# Tracing mutations in a nanobody against gamma-glutamylcyclotransferase

The surface covered by this nanobody had three main parts: a largely nonpolar helix, a loop rich in small residues, and a helical stretch where acidic side chains flanked a tyrosine. They belonged to the target, a gamma-glutamylcyclotransferase from Alphaproteobacteria.

Target sequence: MTSDVDPERVILLFSYGTLQDPAVQLACFGRLLTGEPDTVAGYRRGTITIVEAGAPDPATYPILDASDDANDRVAGVVLTLDQAGLARADDYEGPEYRRVRVRTQSGRDAWVYIRA

Starting nanobody: QVQLQESGGGLVQAGGSLRLSCAASGRTLSRAFLGWFRQAPGKEREFVATIRWSGGNAYYTDSVKGRFTISRDNAKNTVYLQMNSLKPDDTAVYYCAAAFGRPGSLTSESSWHYWGQGTQVTVSS

The predicted pose of the binder on its target:
Amino acid sequence: MTSDVDPERVILLFSYGTLQDPAVQLACFGRLLTGEPDTVAGYRRGTITIVEAGAPDPATYPILDASDDANDRVAGVVLTLDQAGLARADDYEGPEYRRVRVRTQSGRDAWVYIRA
Amino acid sequence: QVQLQESGGGLVQAGGSLRLSCAASGRTLSRAFLGWFRQAPGKEREFVATIRWSGGNAYYTDSVKGRFTISRDNAKNTVYLQMNSLKPDDTAVYYCAAAFGRPGSLTSESSWHYWGQGTQVTVSS
Repeated sequence: MTSDVDPERVILLFSYGTLQDPAVQLACFGRLLTGEPDTVAGYRRGTITIVEAGAPDPATYPILDASDDANDRVAGVVLTLDQAGLARADDYEGPEYRRVRVRTQSGRDAWVYIRA
Repeated sequence: QVQLQESGGGLVQAGGSLRLSCAASGRTLSRAFLGWFRQAPGKEREFVATIRWSGGNAYYTDSVKGRFTISRDNAKNTVYLQMNSLKPDDTAVYYCAAAFGRPGSLTSESSWHYWGQGTQVTVSS
């Protein structure tokens, strides 16, 4: 699936959370992002409770942990970004998450945010 | 605590312009979304526009695209809504709002943590 023509110009991000929202995409990236449904194996979906700086109450978000069960799967959407978009996604997701590379069920090489 | 104070509302003829201001105080706005909602008589409060404080990108409801511009001034901790080509249907109380963190839906008022008191905009035909 990977093209040698210019792989750095196309960055894939597997999203299972709020980056899928169109208003969030426009406010964070300045454009809507192309998205394709997909899955990632070897991770399990859980929740994290975060006291966001500035927010009055804790909020609960989805989060992934690596799983010992290769059959565990997470549904989401693969978003297409550029390098600037990836930096903005890092800013949006914050310090509770870190990015790792995964191969999706459909064979795409993508980033995903997991527990930091 | 964040306090939001709107100003700049008033009466204007159809086709005219107004600029609303919203001064924020009490906390830094890094990683915040600032936005405007409006409420016309007898209607629910509806989303108008938002800006990501970091980066300054904006999103607008369809009915105001091309006529309204949201912007911010980092030094003054202030968000603006420039409203051009105003129509009678734009008549409403306009509210400034702030959301922190990772909101799931910016068009839903339940995602927004802090609200101003509102400023009346009246567009006469």

Nothing was tested at the bench, so every structure and every effect on binding is a model's prediction. Residues are numbered sequentially along each chain, without an antibody numbering scheme.

All three binding loops took part at the start. CDR1 and CDR2 lay across target A27 and C28 and reached target D91 and Y92. CDR3 covered the target loop from E52 to P56 and extended to both helical regions. Each trial was made on the baseline, meaning the best design up to that point, and compared with it.

## 1. Position 52

Mutating R to T at position 52, in CDR2, gave a poorer predicted binder. The arginine had rested against target A27 and C28 and formed a salt bridge with target D91. Threonine kept only the A27 contact, probably because it was too short to span the nonpolar helix and the acidic stretch. The starting design remained the baseline.

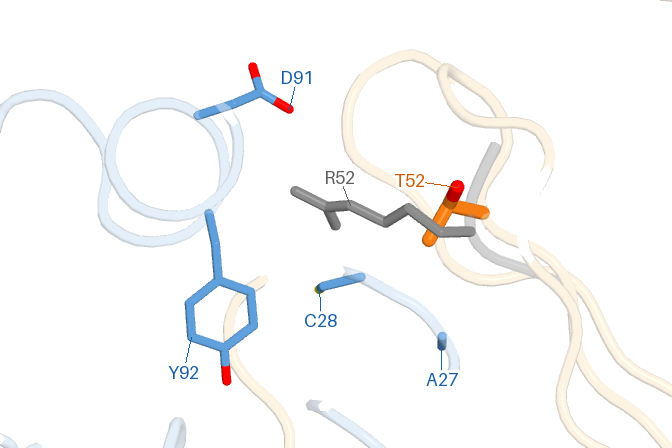
R to T at position 52, with the old side chain in gray, the new one in orange, and target A27, C28, D91 and Y92 in blue. These views use one predicted model apiece and draw its polar contacts as dashes; the text counts only contacts that most of the models share.

## 2. Position 102

The mutation R to K at position 102, in CDR3, brought a predicted gain. Lysine gave up arginine's salt bridge to target E96 but kept the one to E52 and still lay against Y61, Y92 and E93. It added contact with target Y97 and a hydrogen bond from its own backbone to Y61, suggesting that the slimmer side chain fitted better among the tyrosines. K102 was carried forward.

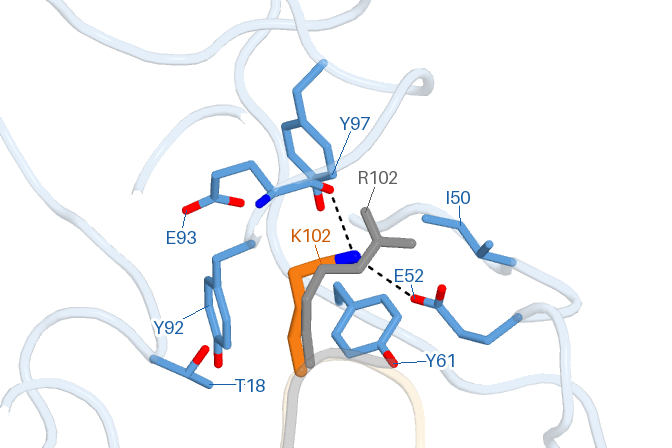
R to K at position 102, among target E52, Y61, Y92, E93 and Y97.

## 3. Positions 52 and 58

Two CDR2 mutations, R to Y at position 52 and A to I at position 58, together scored far below the baseline. Tyrosine replaced the salt bridge to target D91 with a hydrogen bond and lost the packing against A27, C28 and Y92. Isoleucine made no lasting contact, and binder R31 lost its hydrogen bonds to the target backbone. The changes centred on position 52, but neither mutation was tested alone.

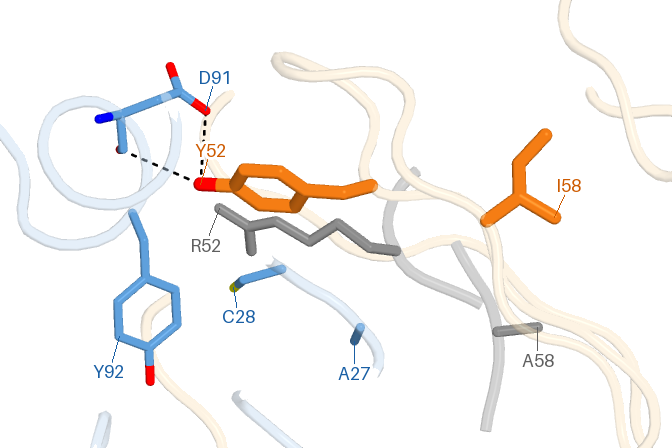
R to Y at position 52 and A to I at position 58, with target A27, C28, D91 and Y92.

## 4. Positions 101 and 102

Pairing G to P at position 101 with K to R at position 102 caused a large predicted loss. Compared with lysine, arginine lacked the contact with target Y97 and formed its salt bridge with E93 instead of E52. Proline only grazed target I50. Its rigid ring may have distorted CDR3, although this trial could not separate the two effects.

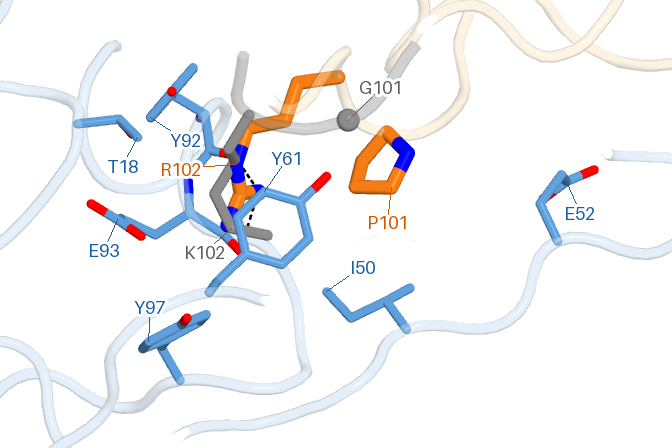
G to P at position 101 and K to R at position 102, near target I50, E52, Y61 and E93.

## 5. Position 52

With R to M at position 52, predicted affinity was much lower. Methionine preserved the packing against target A27, C28 and Y92 but had no charge to pair with D91. Binder R31 also lost its hydrogen bonds to the backbone of target D91 and Y92. In this setting, nonpolar contact apparently could not make up for the missing polar ones.

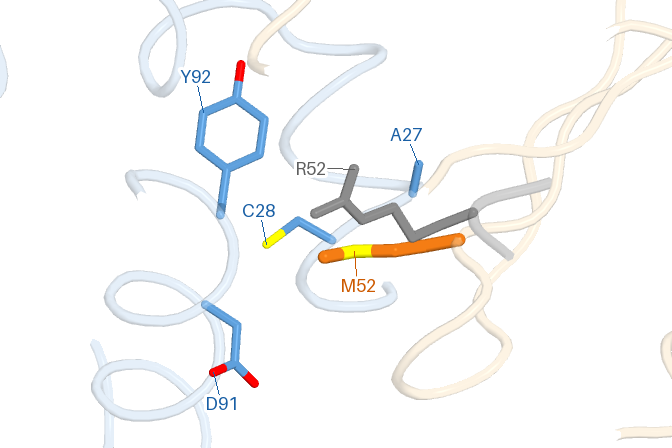
R to M at position 52, beside target A27, C28, D91 and Y92.

## 6. Position 99

The design with A to L at position 99, in CDR3, was predicted to bind better. Neither residue made sustained contact with the target, but binder P103 now settled against target Y92. The larger side chain may have helped indirectly by supporting the loop's shape. L99 joined K102 in the baseline.

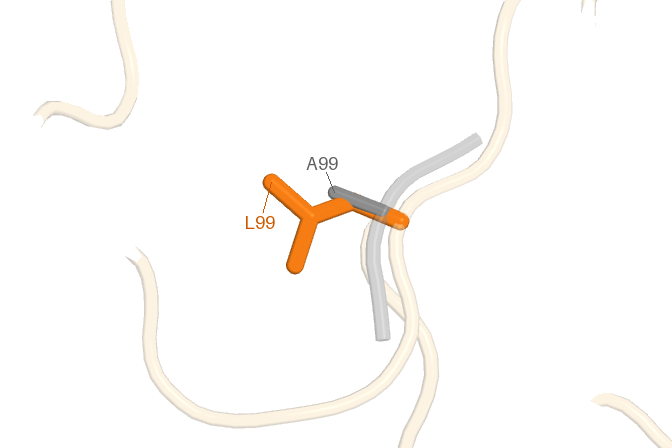
A to L at position 99, with no target residue near enough to be drawn.

## 7. Position 114

Changing Y to E at position 114, at the end of CDR3, lowered predicted affinity. Tyrosine had hydrogen-bonded to the backbone of target G54 and leaned on P56, whereas glutamate merely brushed G54. Aromatic rings pack well against proline, and a carboxylate was probably a poor substitute beside these uncharged residues.

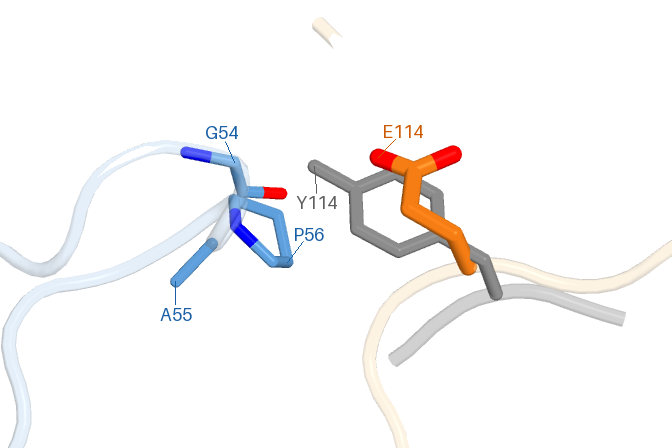
Y to E at position 114, next to target G54, A55 and P56.

## 8. Position 102

The reversal of K to R at position 102 scored below the baseline. Arginine regained the salt bridge to target E96, but its backbone no longer hydrogen-bonded to target Y61. This agreed with trial 2: the predictions preferred lysine with or without L99, even though arginine offered an additional charge pair.

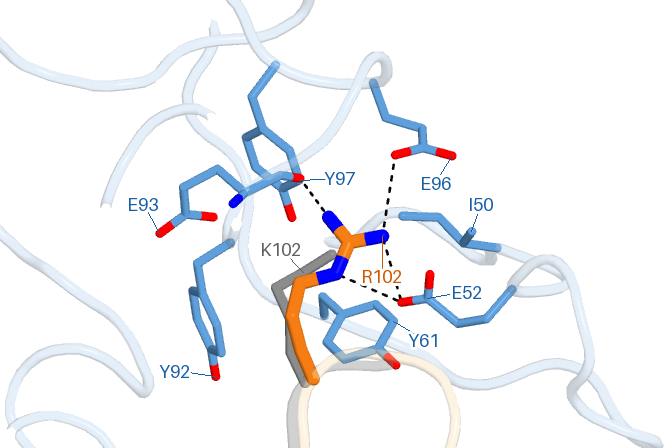
K to R at position 102, with target E52, Y61, Y92, E93 and E96.

## 9. Position 50

Mutating T to N at position 50, in CDR2, made a much poorer predicted binder. Both residues only skimmed target A27, and binder K102 switched its salt bridge from target E52 to E93. These contacts did not explain so large a loss. One possibility is that the branched threonine supported the nanobody's own strand.

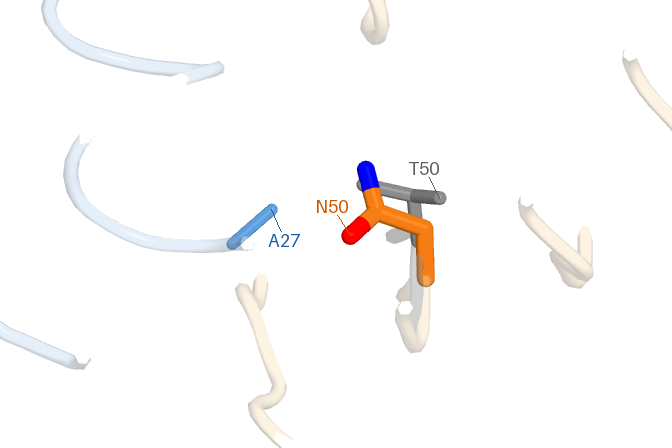
T to N at position 50, near target A27.

## 10. Positions 27 and 101

Combining R to N at position 27, in CDR1, with G to A at position 101, in CDR3, produced a predicted loss. Asparagine kept little of arginine's contact with target G54. Alanine, like glycine, stayed at the fringe of target E52 and Y61. Either the shorter reach or the reduced backbone freedom could have been responsible.

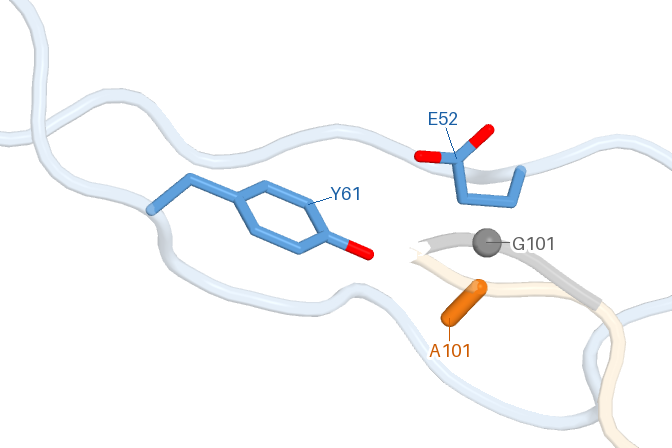
G to A at position 101, near target E52 and Y61.

## 11. Positions 57 and 102

The design carrying N to S at position 57, in CDR2, and K to R at position 102 was predicted to bind far worse. Serine still touched target A27 but no longer reached G30. Arginine gained a salt bridge to target E96 and stopped packing against E93. Arginine alone had cost less in trial 8, so serine probably added to the loss.

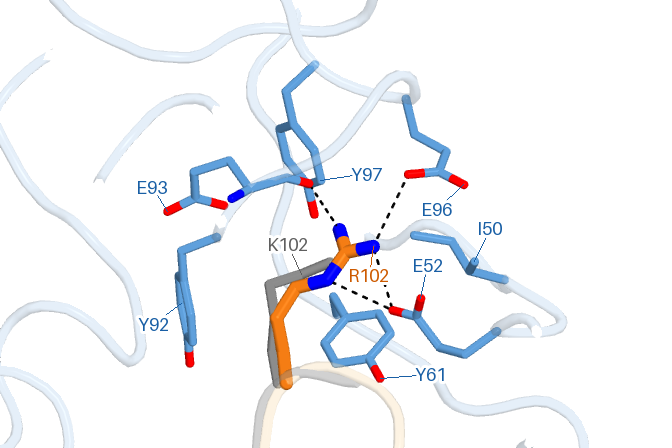
K to R at position 102, among target E52, Y61, Y92, E93 and E96.

## 12. Position 57

Predicted affinity was lower after N to D at position 57. Aspartate, close to asparagine in shape, kept the contacts with target A27 and G30 and added a salt bridge to R88. The contacts alone therefore did not account for the loss. Drawing a charge partly out of water may have cost more than the new pair repaid.

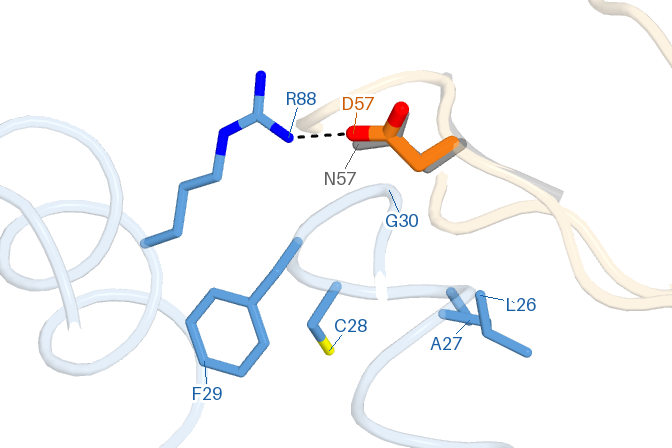
N to D at position 57, with target A27, C28, G30 and R88.

## 13. Position 57

The mutation N to Q at position 57 scored far below the baseline. Glutamine touched target A27 and G30 just as asparagine had, leaving no obvious cause. Together with the serine and aspartate results, this suggested that the site preferred a neutral amide of asparagine's particular length.

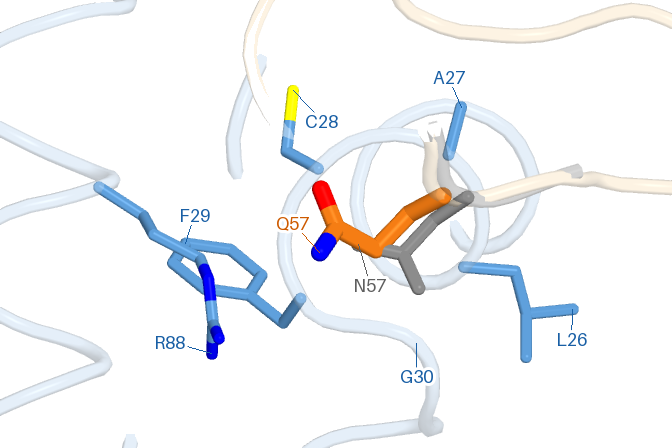
N to Q at position 57, beside target A27, C28, F29 and G30.

## 14. Position 114

A predicted loss followed Y to L at position 114. Leucine could not hydrogen-bond to the backbone of target G54, and it also lost the contact with P56. Since both a charged and a nonpolar replacement fell short, tyrosine's value probably lay in combining a ring with a hydroxyl at its tip.

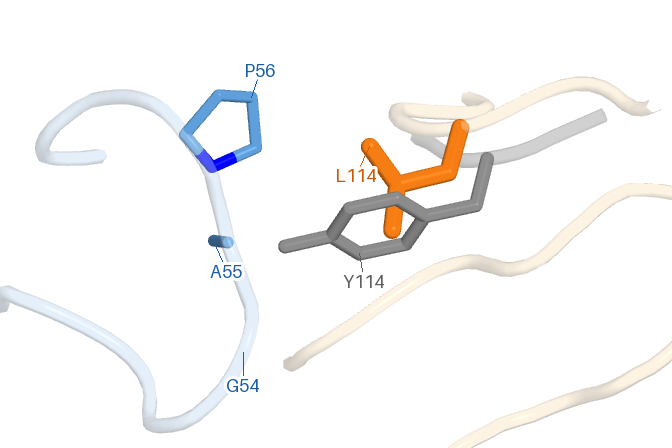
Y to L at position 114, alongside target G54, A55 and P56.

## 15. Position 54

With S to D at position 54, in CDR2, the nanobody was predicted to bind worse. Serine had made only glancing contact with target D91. Aspartate put a negative charge close to that acidic side chain, making repulsion the likely cause. Binder R52 also lost its contact with target Y92.

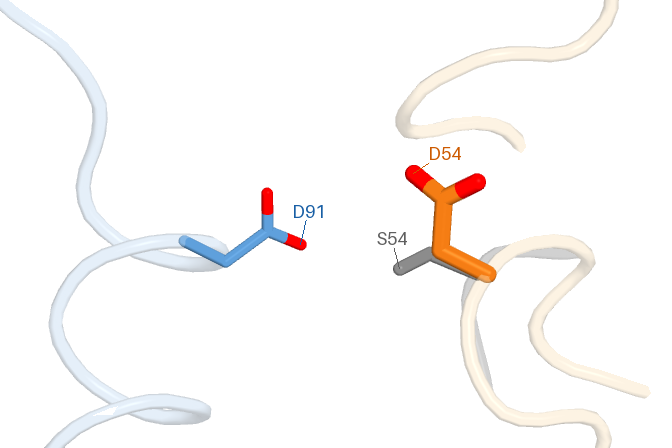
S to D at position 54, near target D91.

## 16. Positions 30 and 52

Together, S to D at position 30, in CDR1, and R to M at position 52 scored above the baseline. Position 30 had no stable target contact before or after. Methionine kept the packing against target C28 and Y92 while losing the salt bridge to D91. Binder W53 now hydrogen-bonded to target D91 and lay against both D91 and Y92, which may have compensated.

Methionine alone had caused a large predicted loss in trial 5, but that design lacked both D30 and L99, so the gain could not be assigned to one mutation. Binder K102 also lost its salt bridge to target E52, as it had in several rejected designs, so that change was a poor guide to outcome. Both mutations were kept.

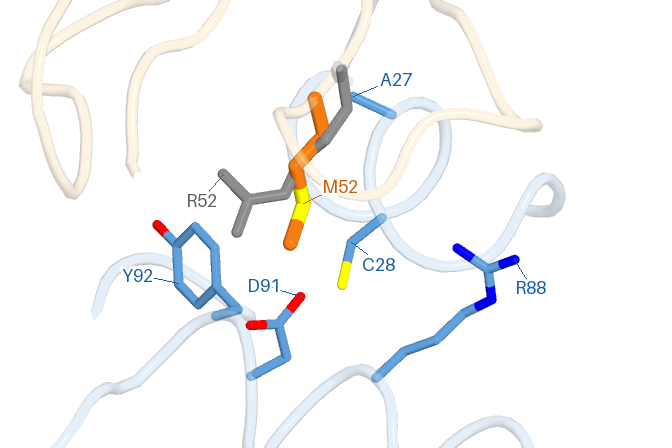
R to M at position 52, with target A27, C28, R88, D91 and Y92.

## 17. Positions 53 and 58

The CDR2 pair of W to N at position 53 and A to F at position 58 led to a large predicted loss. The nanobody could not be placed reliably on the target, so no new contacts could be read. Removing tryptophan from target D91 and Y92 may have been the cause, as may adding bulk where alanine had just reached target L26 and A27. Neither mutation was kept.

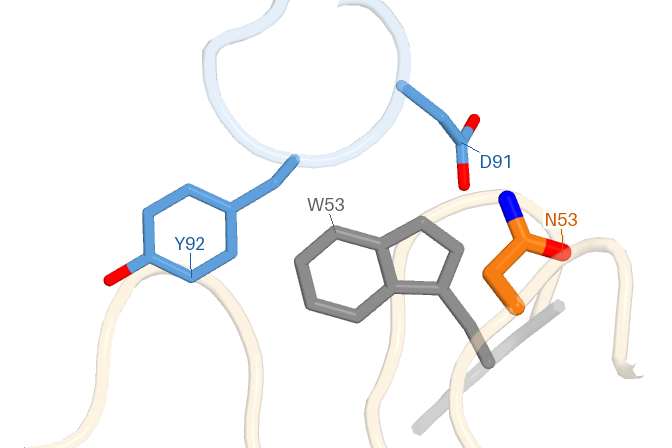
W to N at position 53, with target D91 and Y92.

## The final design and what this target wants

The best design came from trial 16 and carried S to D at position 30, R to M at position 52, A to L at position 99 and R to K at position 102. It was predicted to bind far better than the start, and its interface was modelled with confidence.

Final nanobody: QVQLQESGGGLVQAGGSLRLSCAASGRTLDRAFLGWFRQAPGKEREFVATIMWSGGNAYYTDSVKGRFTISRDNAKNTVYLQMNSLKPDDTAVYYCAALFGKPGSLTSESSWHYWGQGTQVTVSS

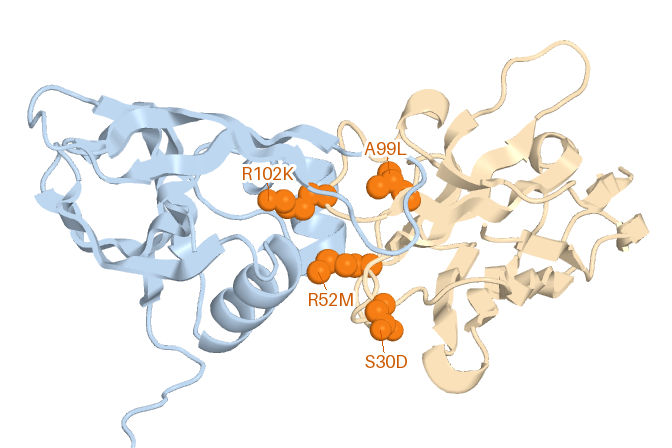
The final complex, with the target in pale blue, the nanobody in pale orange and the mutated side chains as orange spheres.

In CDR3, the predictions favor lysine over arginine at position 102, where it finally sat among target Y61, Y92 and Y97 and paired with E93. They also favor tyrosine at 114 against target G54 and P56, and leucine at 99, apparently as an indirect support. Binder F100 covered the target loop, while binder Y59 and L106 covered the nonpolar helix, although these three were never varied.

Around target D91 and Y92, the predictions favor polar contacts combined with packing. Binder R52 first supplied both. In the final design, M52 provided packing while W53 and R31 made hydrogen bonds, but methionine was favored only alongside D30 and L99. Nearby, the preferred binder residues are asparagine at 57 and threonine at 50.

The predictions argue against an acid at binder position 54, next to target D91, and against assuming that a conservative mutation or an extra salt bridge will help. Replacing binder G101 or enlarging A58 also looks risky, though those mutations were only tried together with others.